Side-chain substitutions in an antibody Fv against an archaeal pyridoxamine 5'-phosphate oxidase

The target was pyridoxamine 5'-phosphate oxidase from Archaea, possibly a single domain of it: MKDTASKVKFSKKEIQFLEQNELCRFATASKKGEPHIVPVSYVFHEGFPYIVTDYGTKKLKNLKQNPHAAILVDTAGTQKLLLISGSVAIIEKGEEYRNLYKIFHEKLDWVKRDPWKEGEAPFVRINPTFKAGWGLRDEK

The starting Fv, numbered sequentially along each chain, was: VH: EVHLVESGGALVKPGGSLKLSCAASGFELLHAAVSWVRQTPDKRLEWVATIEKLAPAAYYPDSVKGQFTISRDNAKNTLYLQMSSLKSEDTAMYYCSIRMFLSRAYWGQGTSVTVSS VL: DVLMTQTPLSLPVSLGDQASISCKSSQSLDYEDEDIRLEWYLQKPGQSPKLLVYKVSKRASGVPDRFSGSGSGTDFTLKISRVEAEDLGTYYCFQRQQYPYAFGGGTKLEIK

Binding was never measured, and every structure and outcome described here was computed.

The first variant carried heavy-chain Phe101→Leu, in CDR-H3. The phenylalanine lay against the target's Val52, Thr53, Asp54, Trp110, Trp116 and Ala121, and made a backbone hydrogen bond to Asp114. The predicted call was that binding fell sharply. No reliable pose emerged, so the leucine's contacts could not be read. Leucine is hydrophobic but smaller and not flat, and it probably could not fill a tryptophan-lined site as the ring had. The starting design remained the baseline.

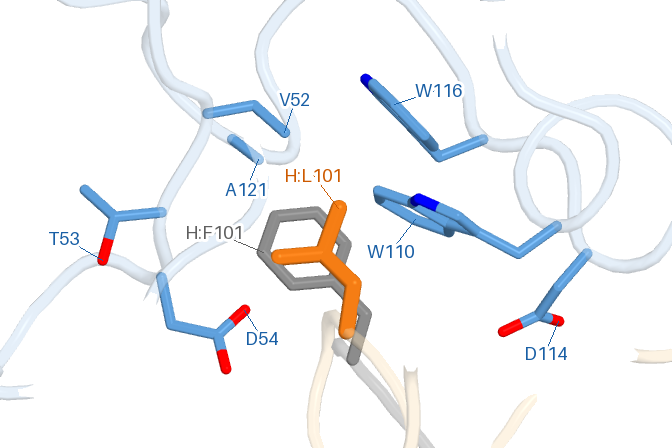
Heavy-chain Phe101→Leu is shown with target Val52, Trp110, Asp114 and Trp116, the old side chain in gray, the new one in orange and the target's residues in blue. These views use one predicted model apiece and draw its polar contacts as dashes; only those that persist from model to model count as bonds in the text.

The next variant paired heavy-chain Phe101→Leu with light-chain Asp35→Trp. The aspartate, in CDR-L1, had rested on target Gly56, with a hydrogen bond joining their backbones. Compared with the baseline, the pair was predicted to reduce affinity greatly, and it was dropped. Again the complex could not be placed with confidence. Since Leu101 alone had done as much, little could be learned about the tryptophan.

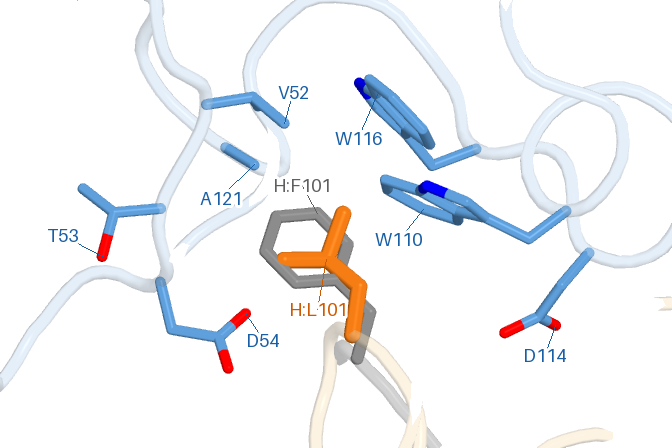
Heavy-chain Phe101→Leu is shown with target Val52, Trp110, Trp116 and Ala121.

Heavy-chain His31→Met was then combined with light-chain Glu32→Trp. The histidine had touched target Trp110, while the glutamate had formed salt bridges with target Lys58 and Lys61. Against the target, this variant performed far worse than the baseline in the prediction and was set aside. Met31 still met Trp110, but Trp32 only grazed target Lys61 and Gln65. Light-chain Asp33 picked up a salt bridge to Lys58, while light-chain Glu34 lost touch with that lysine. Heavy-chain Phe27 left Trp110, and heavy-chain Phe101 lost its hydrogen bond to target Asp114. Trading an acid for a bulky neutral ring beside the lysines was a plausible cause, although the methionine may have shared the blame.

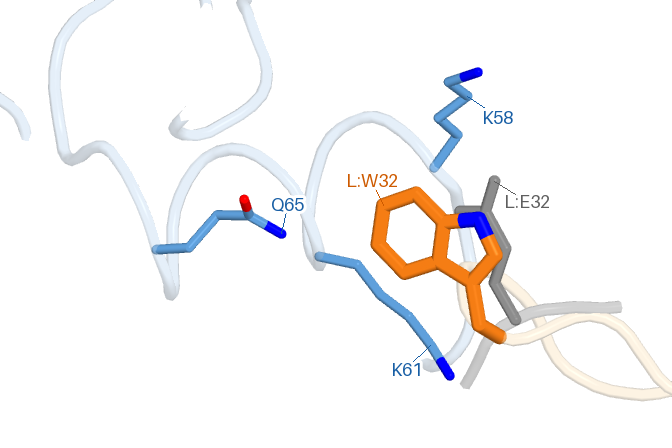
Light-chain Glu32→Trp is shown with target Lys58, Lys61 and Gln65.

Heavy-chain Met100→His and Leu102→Ser changed both neighbors of Phe101. The methionine had lain against target Asp114, and the leucine against target Asp54, Trp116 and Glu120. The model's output was severely impaired binding, so the baseline stood. There was no trustworthy pose to inspect. Serine would offer Trp116 much less nonpolar surface, and a rigid histidine might fit poorly at position 100, but the effects could not be separated.

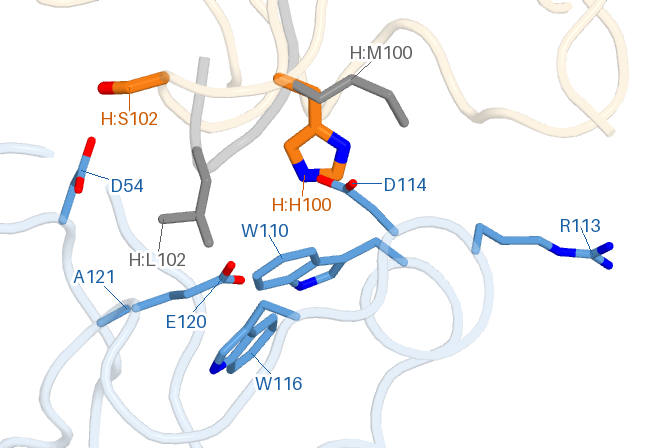
Heavy-chain Met100→His and Leu102→Ser are laid onto the earlier design's pose, with target Asp54, Asp114, Trp116 and Glu120.

Heavy-chain Val34→Ala altered a CDR-H1 residue that had no consistent contact with the target. Judged against the baseline, it conferred diminished predicted binding and was not kept. The alanine made no steady contact either, but heavy-chain Phe27 came away from target Trp110. This position usually points into the antibody domain, so the smaller side chain may have weakened the support beneath the loop.

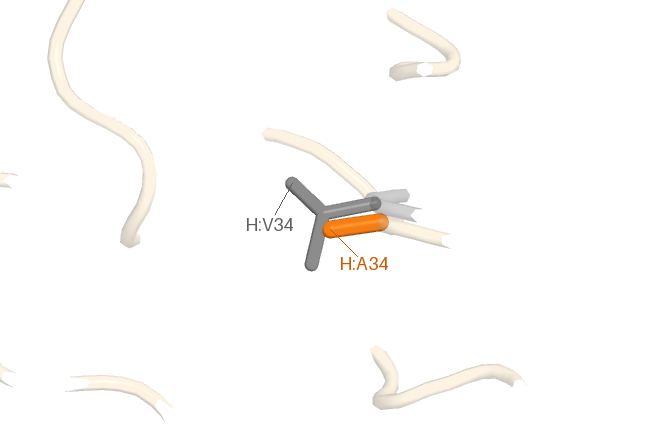
Heavy-chain Val34→Ala is shown, with no target residue close enough to be drawn.

Another variant joined heavy-chain Phe101→Leu, at the site between the target's tryptophans, to light-chain Glu32→Gln, at the acid that had paired with target Lys58 and Lys61. For this mutant, predicted target binding was greatly diminished, and neither substitution was retained. Its pose was too uncertain to interpret. Glutamine keeps the shape of glutamate without the charge, but any cost of that was masked by Leu101.

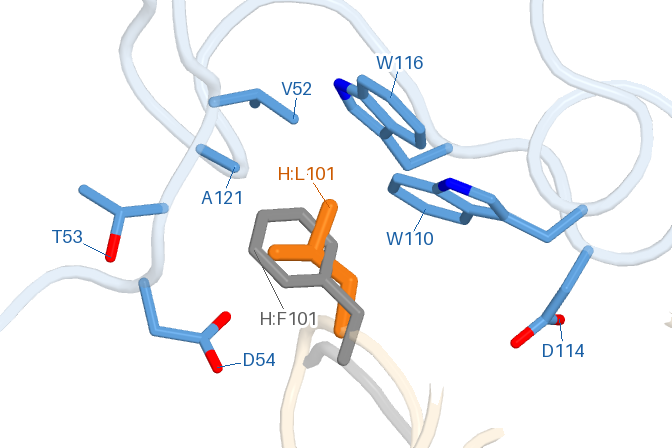
Heavy-chain Phe101→Leu is shown with target Thr53, Asp54, Trp110 and Trp116.

Heavy-chain Met100→Arg put a positive charge where methionine had touched target Asp114. The call from the prediction was that binding went far down, leaving the baseline unchanged. The arginine did form a salt bridge with Asp114 and a hydrogen bond to its backbone, but the whole pose shifted. New salt bridges linked heavy-chain Glu28 to target Arg113 and heavy-chain Lys53 to target Asp54, and Glu28 moved away from the like charge of target Asp109. Meanwhile heavy-chain Phe27 lost target Trp110, and heavy-chain Phe101 lost target Val52. The long side chain seemed to have unseated the aromatic residues, a loss that the added charge pairs did not repay.

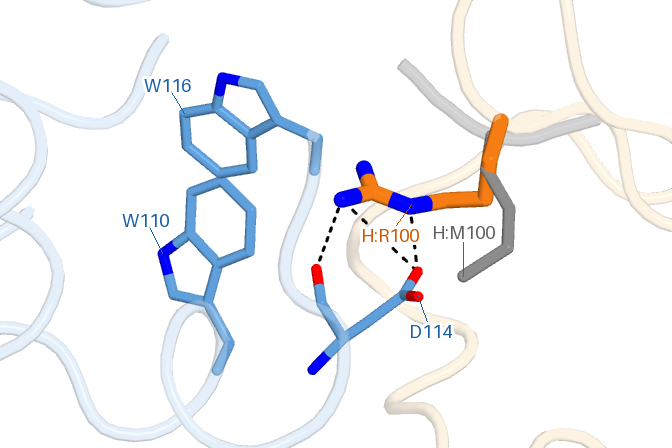
Heavy-chain Met100→Arg is shown with target Trp110, Asp114 and Trp116, the old binder laid onto the new pose.

Heavy-chain Phe101→Leu was next accompanied by light-chain Lys55→Asn. This CDR-L2 lysine had made a salt bridge with target Asp54 and a hydrogen bond to the backbone of target Tyr55. Relative to the baseline, the combination was predicted to lower affinity steeply, and it was discarded. No dependable pose was found. A short, neutral asparagine could not keep the salt bridge, but the leucine was enough to account for the result.

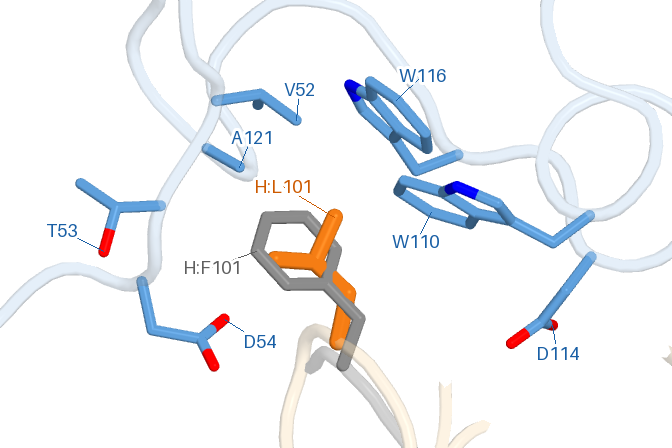
Heavy-chain Phe101→Leu is shown with target Val52, Asp54, Trp110 and Trp116.

Light-chain Glu34→Val changed a CDR-L1 residue that had leaned on target Thr57 and Lys58 without forming a salt bridge. Against the target, this variant was predicted to perform better, and it became the baseline. The valine touched the same residues, so the contacts alone did not explain the gain. Possibly a compact nonpolar group suited the threonine methyl and the hydrocarbon stem of the lysine, while sparing the cost of partly burying an unpaired charge.

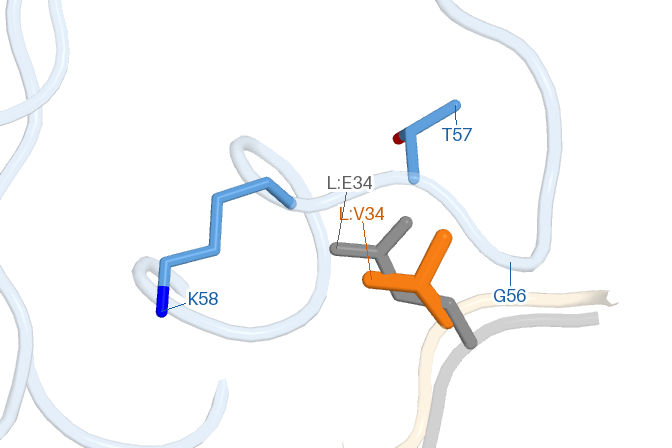
Light-chain Glu34→Val is shown with target Gly56, Thr57 and Lys58.

On that background, heavy-chain Phe27→Gln was made together with light-chain Val34→Tyr. The phenylalanine had been in contact with target Trp110, Arg113 and Asp114, and the valine with target Thr57 and Lys58. The model returned strongly impaired binding, so both earlier residues stayed. Gln27 touched Trp110 and hydrogen-bonded to its backbone, but no longer reached Arg113 or Asp114. Tyr34 lay on Lys58 and Lys61 and had left Thr57. Light-chain Glu32 lost its salt bridge to Lys58, although heavy-chain Arg104 gained a hydrogen bond to the Asp114 backbone. Either the lost aromatic surface or crowding near the lysines could have been responsible.

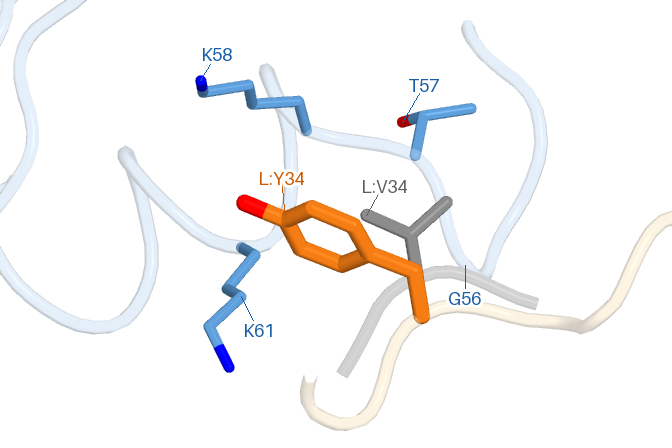
Light-chain Val34→Tyr is shown with target Thr57, Lys58 and Lys61.

Heavy-chain Met100→Thr came with light-chain Asp33→Gly. The methionine had rested against target Asp114, whereas the aspartate had only brushed target Lys61. Judged against the baseline, the pair conferred improved binding in the prediction, and both were carried forward alongside light-chain Val34. Thr100 hydrogen-bonded to Asp114, and heavy-chain Arg104 gained a hydrogen bond to that residue's backbone. Gly33 remained at the margin of Lys61. Threonine may have supplied a polar partner for Asp114 without the bulk of arginine or histidine. The glycine could also have relaxed CDR-L1, and neither substitution was tested alone.

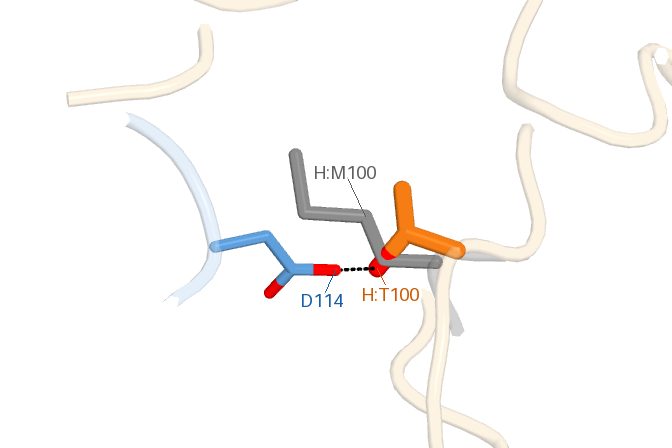
Heavy-chain Met100→Thr is shown with target Asp114.

Heavy-chain Phe101→Tyr added a hydroxyl to the ring that sat among target Val52, Thr53, Asp54, Trp110, Trp116 and Ala121. In this mutant, computed target binding was much diminished, and phenylalanine was kept. The tyrosine preserved most contacts and added a hydrogen bond to the Thr53 backbone, but both it and heavy-chain Leu102 lost contact with Asp54. Taken with the leucine result, this suggested a closely fitted site that needed the ring yet had little room for a polar extension.

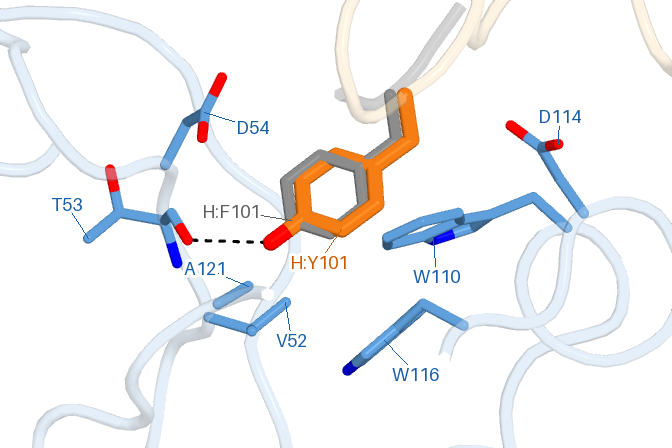
Heavy-chain Phe101→Tyr is shown with target Thr53, Asp54, Trp110 and Trp116.

Light-chain Tyr31→Leu and Gly33→Ala changed residues that had only skimmed target Lys58 and Lys61, respectively. The predicted call was that binding stayed about flat, and the baseline was retained. Leu31 had no steady contact, and Ala33 settled against Lys61. Light-chain Val34 moved from Lys58 to Lys61. Light-chain Glu32 lost its salt bridge to Lys58 but also escaped the nearby like charge of the target's own Glu34. These small gains and losses may have canceled.

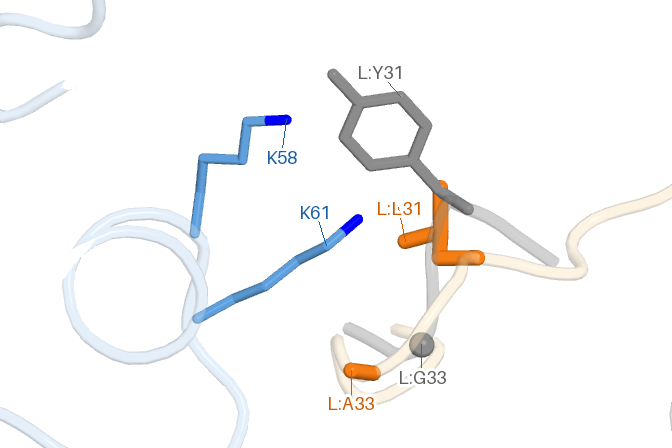
Light-chain Tyr31→Leu and Gly33→Ala are shown with target Lys58 and Lys61.

Heavy-chain Gly26→Trp placed a large ring where the glycine had scarcely reached target Arg113. Compared with the baseline, it was predicted to reduce affinity and was not adopted. Trp26 lay against Arg113 and hydrogen-bonded to its backbone, and heavy-chain Phe27 also gained contact with that arginine. The added contacts did not explain the decline. Glycine permits backbone angles that other residues resist, so the loop may have been strained.

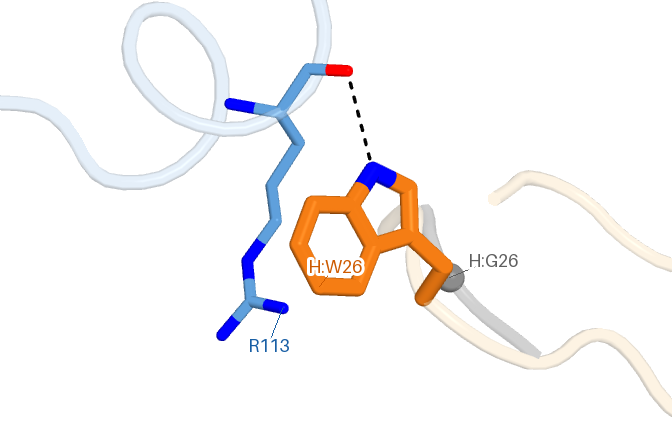
Heavy-chain Gly26→Trp is shown with target Arg113.

The best design overall carried heavy-chain Met100→Thr, light-chain Asp33→Gly and light-chain Glu34→Val. It had a confidently modelled interface and was predicted to bind far better than the starting Fv.

Its sequence was: VH: EVHLVESGGALVKPGGSLKLSCAASGFELLHAAVSWVRQTPDKRLEWVATIEKLAPAAYYPDSVKGQFTISRDNAKNTLYLQMSSLKSEDTAMYYCSIRTFLSRAYWGQGTSVTVSS VL: DVLMTQTPLSLPVSLGDQASISCKSSQSLDYEGVDIRLEWYLQKPGQSPKLLVYKVSKRASGVPDRFSGSGSGTDFTLKISRVEAEDLGTYYCFQRQQYPYAFGGGTKLEIK

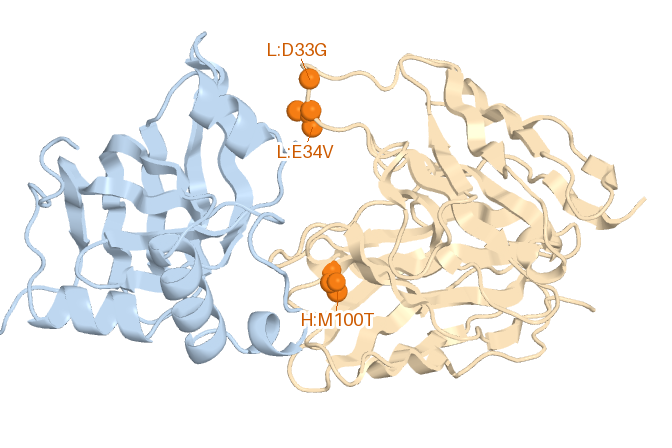
The whole final complex is shown with the target in pale blue, the binder in pale orange and the side chains that differ from the start as orange spheres.

The predictions favored an interface centered on heavy-chain Phe101, its unmodified ring seated among target Val52, Trp110, Trp116 and Ala121. Beside it, the best design had a small hydrogen-bonding residue at heavy-chain 100 and a cationic heavy-chain Arg104, both engaging target Asp114, with nonpolar heavy-chain Leu102 on target Trp116. Heavy-chain Phe27 and His31 covered target Trp110, and several weaker variants lost that Phe27 contact. Heavy-chain Leu54, never varied, met target Leu23, Pro39 and Val40.

In the light chain, the predictions favored compact, nonpolar valine at position 34, against target Thr57 and Lys58. The best design also kept acidic Glu32 near target Lys58, the Asp35 backbone on target Gly56 and basic Lys55 on target Asp54, although none of these was changed in isolation. The predictions disfavored leucine or tyrosine at heavy-chain 101, arginine at 100, alanine at 34 and tryptophan at 26. Large light-chain aromatics near the target's lysines were suspect too, on the evidence of paired substitutions only. Extra hydrogen bonds and salt bridges were not favored when they came at the expense of the existing fit.